Changing a nanobody against a DUF465 domain-containing protein

The surface covered by the binder was mostly helical, formed by the target's N-terminal stretch and a segment much further along its chain. It mixed positively charged arginines and lysines with nonpolar side chains. The target was a DUF465 domain-containing protein from Alphaproteobacteria, possibly a single domain of it, and the binder was a nanobody. All structures and binding outcomes described here came from computation, and none was measured.

Target sequence: MLNRFLSLRRRHAALDAAVETEQARPAPDTLTLTRLKKEKLAVKEELITAARNRVRRKLRRSHLKYPLQGV

Starting nanobody: QVQLVESGGGLAQAGGSLRLSCAASGRTDSIIFMAWFRQPPGKEREFVAAGFSGIDITYYADSVKGRFTISRDNAKNTVYLQMNSLKPEDTAVYYCAAFAPPPDGSDETEFYWGQGTQVTVSS

Predicted starting complex, target first:
Amino acid sequence: MLNRFLSLRRRHAALDAAVETEQARPAPDTLTLTRLKKEKLAVKEELITAARNRVRRKLRRSHLKYPLQGV
Amino acid sequence: QVQLVESGGGLAQAGGSLRLSCAASGRTDSIIFMAWFRQPPGKEREFVAAGFSGIDITYYADSVKGRFTISRDNAKNTVYLQMNSLKPEDTAVYYCAAFAPPPDGSDETEFYWGQGTQVTVSS
């Protein structure tokens, strides 16, 4: 659970570094860049989906649609 | 574990701008992501925007995309919500939230909430 967020964050950082490395070459390969950027986007969408699911799950645990009563 | 203090709310005219701030203190290094929610009058609290710690990933509700920008000042452990092109429909109490695991690595995760700041947009 926490490990999934950390794993996805590490993978995104690795893909970001790979894009930066390829872009710094004298003649960057556009096919490689496109593939890496698509993989980065997939990891981003997975992170966002995981975050949304956590928010929704925590709100439901209160038996109310709001996080907490009172303050 | 984590304390959040919001500021920057107030009155704005339609088409105007406001900038909300959320200062985090405590175990801020454990925060996985921070988010803004809002509760319009008579409605349920709804998601606005989120940003992850340690990477440049943000995401927005469709209703605010292109108008609102979430950003972070890492030196101050502060998250901002820049709200441009404000509409009367943006009227709400805005809440800052932080998602962080408990200190002992337990499977239980906690949301830490600020007190809320009122934003009112008049036509």

Residues are numbered sequentially along each chain, without an antibody numbering scheme. Every change was made in the binder, and each design was compared with the parent, meaning the best design up to that point.

1. P103→D/E108→D, both in CDR3, was predicted to stabilize the complex. The starting nanobody had no reliable placement on the target, so there were no old contacts to compare. In the new model, the binder's D108 formed salt bridges with target R54 and K58, while D103 found no lasting partner. An acidic side chain suits this basic patch, but glutamate was acidic too, and removing a proline may have altered the loop. Neither change could be credited alone, and both were carried forward.

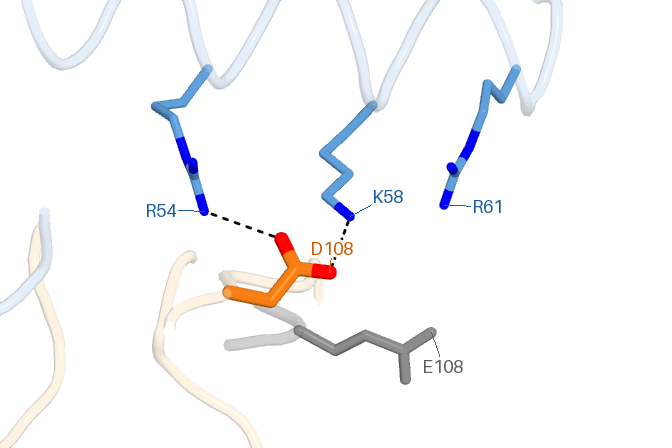
Binder E108→D near target R54, K58 and R61, with the old side chain in gray, the new one in orange and target residues in blue. Throughout, dashed lines are the polar contacts of just the one model drawn; the description keeps to bonds found in a majority of the models.

2. F111→N in CDR3 was expected to hurt. The parent's phenylalanine lay against target V55, K58 and L59, whereas the asparagine design could not be placed with confidence. A small polar amide is probably a poor substitute for a ring that covers nonpolar side chains and the hydrocarbon stem of a lysine. F111 stayed.

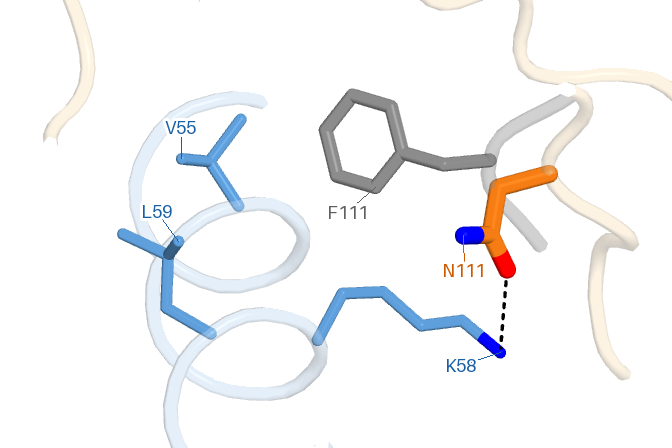
Binder F111→N beside target V55, K58 and L59.

3. For F52→L/S53→N in CDR2, the predicted effect was negative. Binder F52 had rested on target L47 and A51, and the backbone of S53 had hydrogen-bonded to target R9. The new binding geometry was uncertain. Leucine may have filled the nonpolar patch less well than the flat ring, but asparagine could also have disturbed the loop. The pair was dropped.

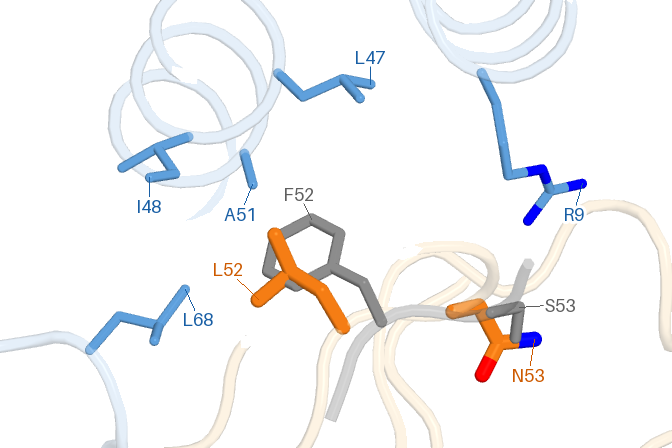
Binder F52→L/S53→N with target R9, L47, I48, A51 and L68.

4. With F52→R/Y59→R, again in CDR2, the binder was predicted to bind much more weakly. In the parent, F52 covered target L47 and A51, and Y59 met target I48, L68 and Q69. No dependable arrangement emerged for the double arginine design. Trading rings for positive charges, on largely nonpolar patches of an already basic target, plausibly cost packing and added repulsion. The parent was kept.

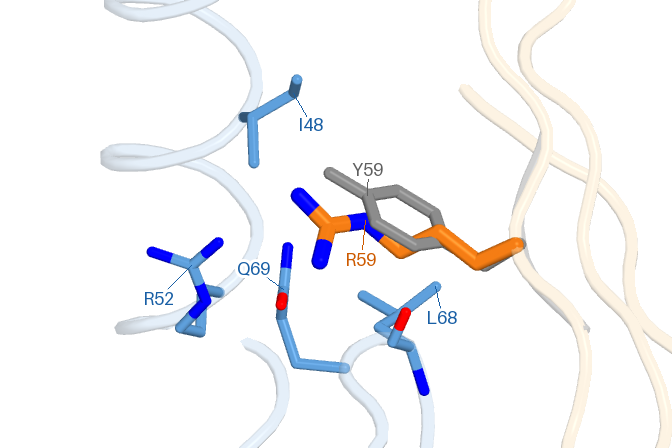
Binder Y59→R, with the variant laid onto the parent's pose, near target I48, R52, L68 and Q69.

5. F33→Y/S53→A, in CDR1 and CDR2 respectively, was predicted to destabilize the complex. Binder F33 had contacted target V55 and L68, and the model no longer settled on a clear pose. Tyrosine's hydroxyl may have been awkward among those nonpolar groups. Alanine could in principle retain the backbone hydrogen bond from position 53 to target R9, but its effect was not separated from the tyrosine's. Neither change was retained.

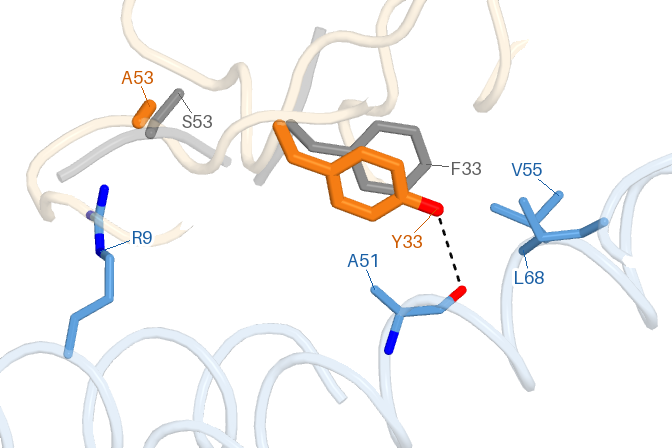
Binder F33→Y/S53→A among target R9, A51, V55 and L68.

6. P102→S in CDR3 was expected to help. Neither proline nor serine made a persistent contact with the target, and binder F99 even lost its packing against target K58, so the contacts did not explain the gain. Proline restricts the backbone, and releasing it may have let the loop sit more comfortably. This design became the parent.

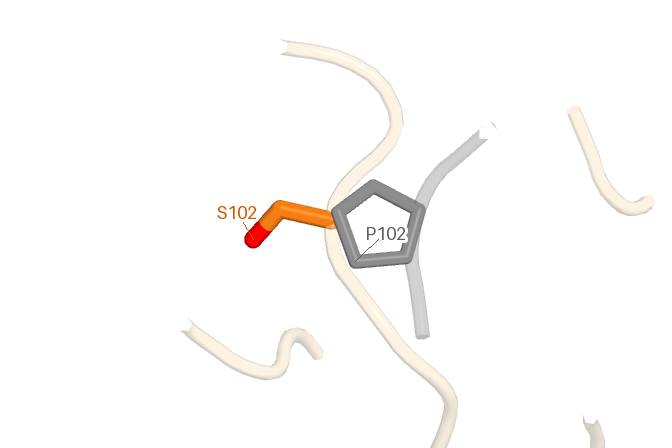
Binder P102→S, with no target residue close enough to be drawn.

7. The predicted effect of S30→F/F99→I, in CDR1 and CDR3, was strongly negative. Binder S30 had no regular target partner, while F99 had leaned on target R54 and V55. The new design had no trustworthy placement. Isoleucine branches right beside the backbone and may have fitted poorly at 99, or the added ring at 30 may have intruded. Both changes were discarded.

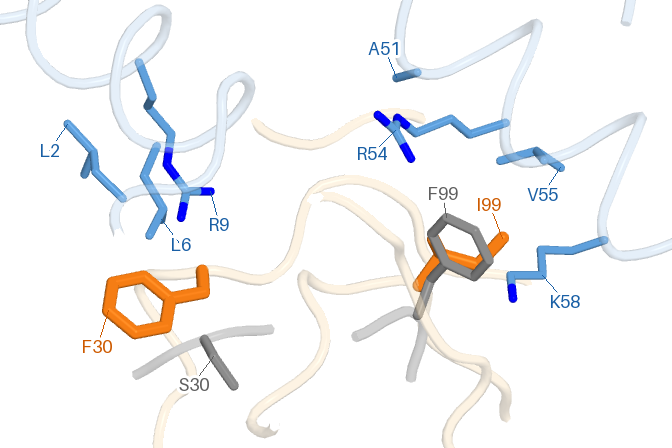
Binder S30→F/F99→I with target L2, L6, R9, A51, R54, V55 and K58.

8. G54→A/Y59→R in CDR2 was expected to hurt badly. Binder G54 had only grazed target R9, and Y59 had nestled against target I48, L68 and V71. The modelled docking became unreliable. This repeated the setback seen with arginine at 59 in design 4, consistent with a positive charge being unwelcome there. Arginine was never tested alone, however, and replacing glycine can strain a turn. The parent stood.

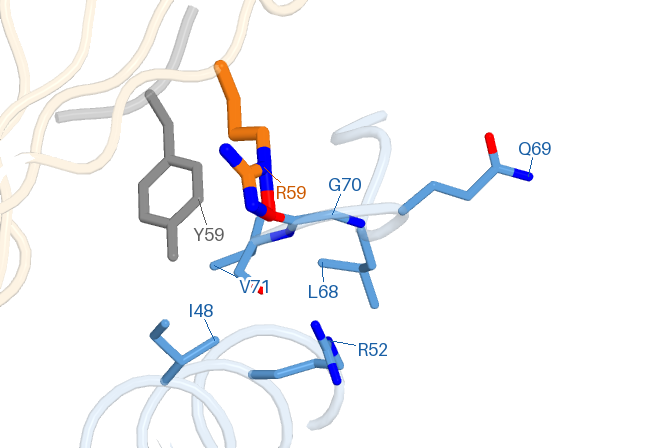
Binder Y59→R near target I48, R52, L68, Q69, G70 and V71.

9. With the single CDR3 change T109→G, the complex was predicted to be greatly destabilized. The threonine's backbone had hydrogen-bonded to target K58, and the glycine design lacked a well-defined pose. Glycine still has the backbone groups needed for that bond, so the bond alone did not explain the result. Threonine probably helped hold the loop in a shape that glycine left too flexible, and it was kept.

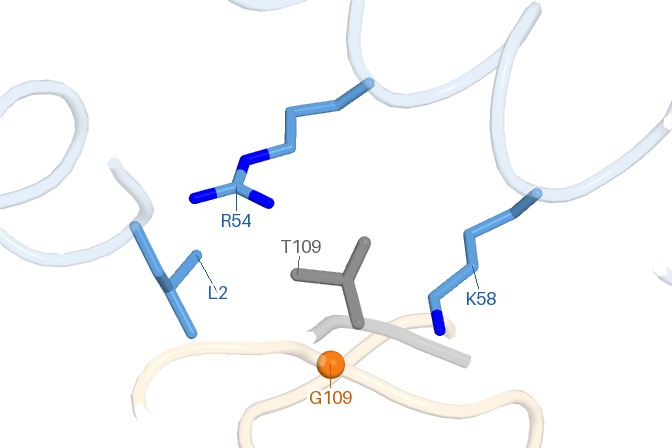
Binder T109→G beside target L2, R54 and K58.

10. D56→W/D108→W, in CDR2 and CDR3, was predicted to make the nanobody bind far more weakly. Binder D56 had offered a backbone hydrogen bond to target K44, and D108 had formed salt bridges with target R57 and K58. The tryptophan design could not be positioned reliably. It removed negative charge facing a basic surface and added considerable bulk, either of which might have mattered at either site. It was set aside.

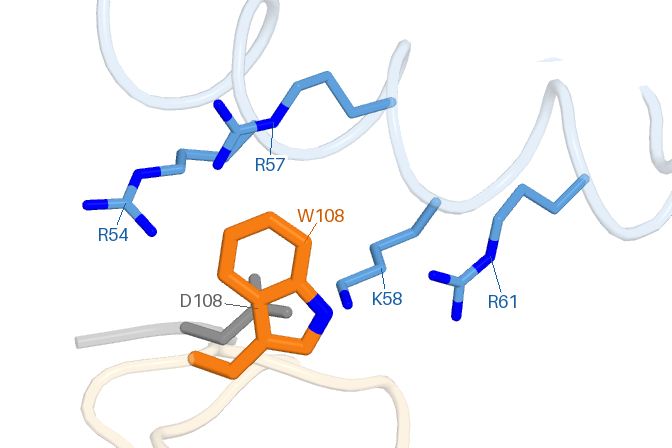
Binder D108→W, with the variant laid onto the parent's pose, near target R54, R57, K58 and R61.

11. For S53→M/F99→L, in CDR2 and CDR3, the predicted effect was positive. Binder M53 only brushed target R9, without the serine's backbone hydrogen bond. Where F99 had met target R54 and V55, L99 met F5 and R54. The whole nanobody shifted: its F33 gained packing against target F5 and A51, and its framework F37 against target V55. Meanwhile, binder F37 and F47 left target P67, and binder R45 left target L64. A better seat on the helices may explain the gain, though neither change was isolated. Both passed into the new parent.

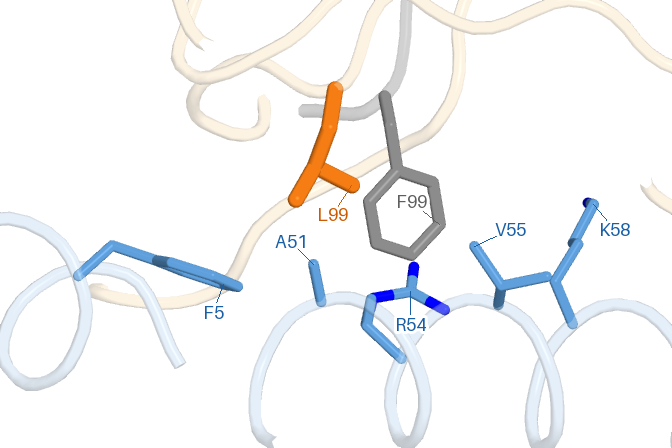
Binder F99→L among target F5, A51, R54, V55 and K58.

12. I55→Y in CDR2 was predicted to give a nanobody that bound more weakly. Isoleucine had packed against target H12. Tyrosine kept that contact, added packing against target R9 and hydrogen-bonded to the backbone of R9. These richer contacts did not account for the outcome, although fitting a larger, more polar side chain may have carried a cost. I55 remained.

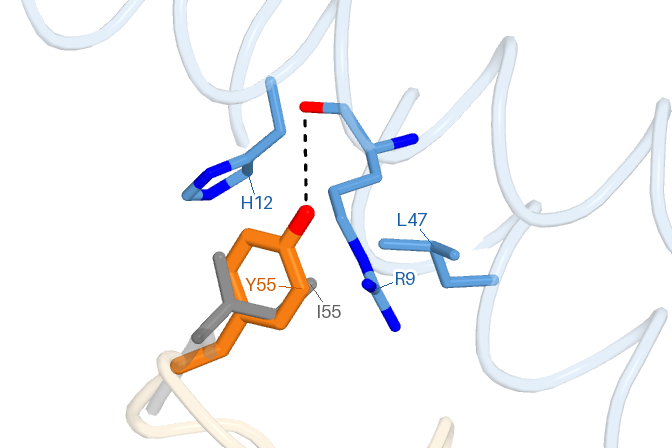
Binder I55→Y next to target R9, H12 and L47.

13. Y59→W in CDR2 was predicted to make the nanobody bind more tightly. Tyrosine had touched target I48, A51 and R52, and tryptophan kept only A51 and R52. Nearby, binder D56 regained its backbone hydrogen bond to target K44, and binder I57 gained packing against target L47, although binder I32 lost target L2. The broad indole ring suits an alanine and the flank of an arginine, and it may have helped settle CDR2. W59 was carried forward.

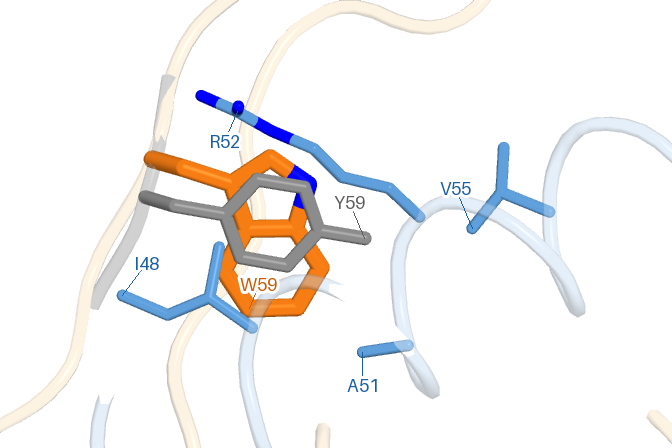
Binder Y59→W beside target I48, A51, R52 and V55.

14. I32→V/F111→D, in CDR1 and CDR3, was expected to hurt severely. Valine preserved the isoleucine's contact with target F5. Binder F111 had covered target R54, V55 and K58, whereas D111 formed salt bridges with R54 and K58 and packed only against K58. Binder F33 gained contact with target R54, but the binder lost the hydrogen bonds from its D56 and T109 backbones to target K44 and R54, and the salt bridge from its D108 to target R57. Together with design 2, this suggested that polar groups could not replace the ring at 111, though valine may have contributed. The pair was rejected.

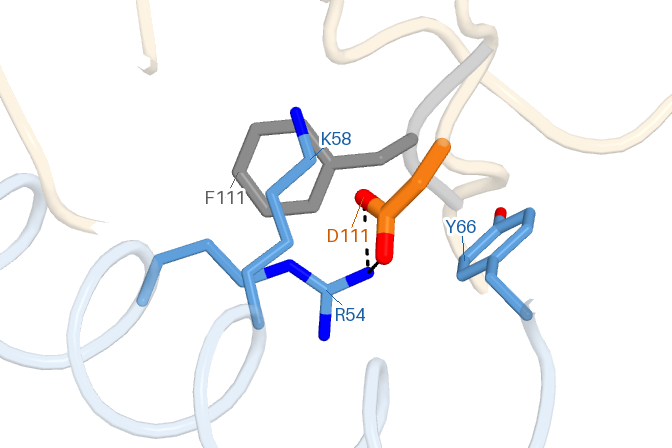
Binder F111→D, with the parent laid onto the new pose, near target R54, K58 and Y66.

15. W59→S/D108→S, in CDR2 and CDR3, was predicted to destabilize the complex considerably. Binder W59 had lain against target A51 and R52, but S59 merely skimmed target I48 and R52. S108 had no stable contact to replace the salt bridge with target R57, and binder D56 lost its backbone hydrogen bond to target K44. The small serines probably left too little to grip the surface, and neither was adopted.

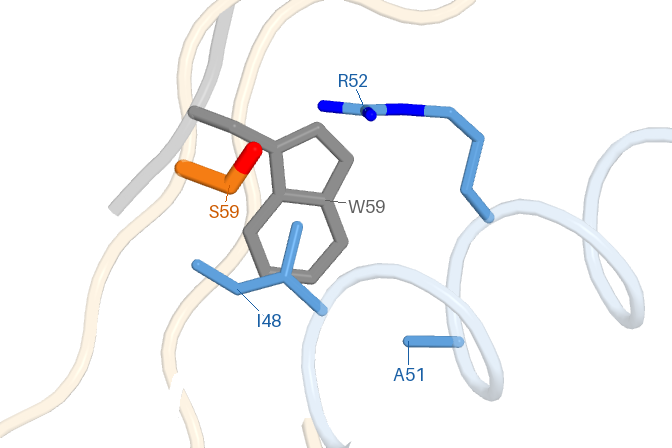
Binder W59→S near target I48, A51 and R52.

16. D108→Y in CDR3 left predicted binding about the same. The salt bridge to target R57 disappeared, and tyrosine made only glancing contact with target L2. That bridge therefore seemed dispensable in this parent, pointing toward the loss of W59 as the likelier problem in design 15, although serine and tyrosine need not behave alike. The parent kept D108.

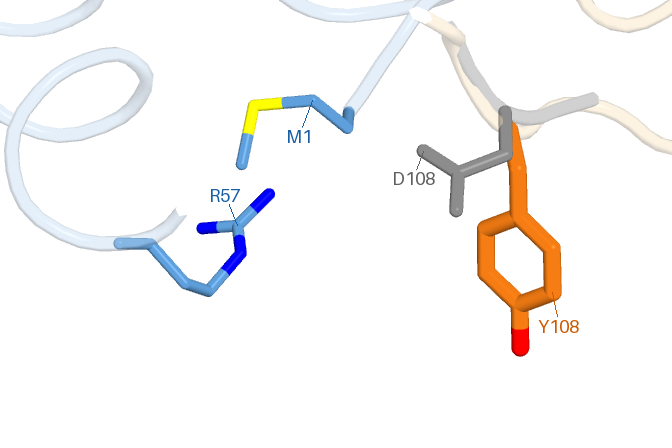
Binder D108→Y with target M1 and R57.

The best design overall was design 13, which carried S53→M/Y59→W/F99→L/P102→S/P103→D/E108→D. It was predicted to bind much more tightly than the starting nanobody, with moderate confidence in the modelled interface.

Final nanobody: QVQLVESGGGLAQAGGSLRLSCAASGRTDSIIFMAWFRQPPGKEREFVAAGFMGIDITWYADSVKGRFTISRDNAKNTVYLQMNSLKPEDTAVYYCAALAPSDDGSDDTEFYWGQGTQVTVSS

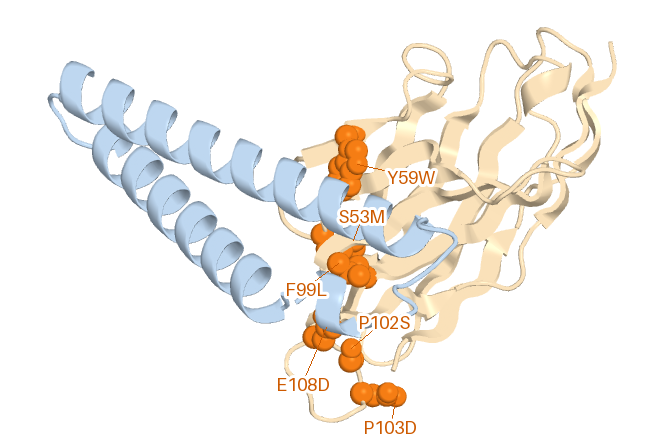
The whole final complex, with the target in pale blue, the binder in pale orange and the side chains that differ from the start as orange spheres.

For this target, the predictions favored nonpolar coverage of the helices. Binder F33, F52 and W59 gathered around target A51, while binder F33, F111 and the framework's F37 and F47 covered target V55. Binder I32, F52 and L99 met target F5, and binder I57 lay along target K44, L47 and I48. Single changes gave the clearest preferences: phenylalanine over asparagine at 111, tryptophan over tyrosine at 59, isoleucine over tyrosine at 55, threonine over glycine at 109 and serine over proline at 102. Phenylalanine at 33 and 52, methionine at 53 and leucine at 99 were supported only by paired changes.

Polar contacts completed the modelled interface, with binder D56 bonding to target K44, D107 to target L2 and N3, and T109 to target R54. Aspartate at 108 suited the basic surface, but tyrosine did about as well. The predictions argued against designs that traded interface rings for arginine or small polar residues, or that placed glycine at 109. Even on this positively charged target, they favored keeping aromatic packing over exchanging it for new salt bridges.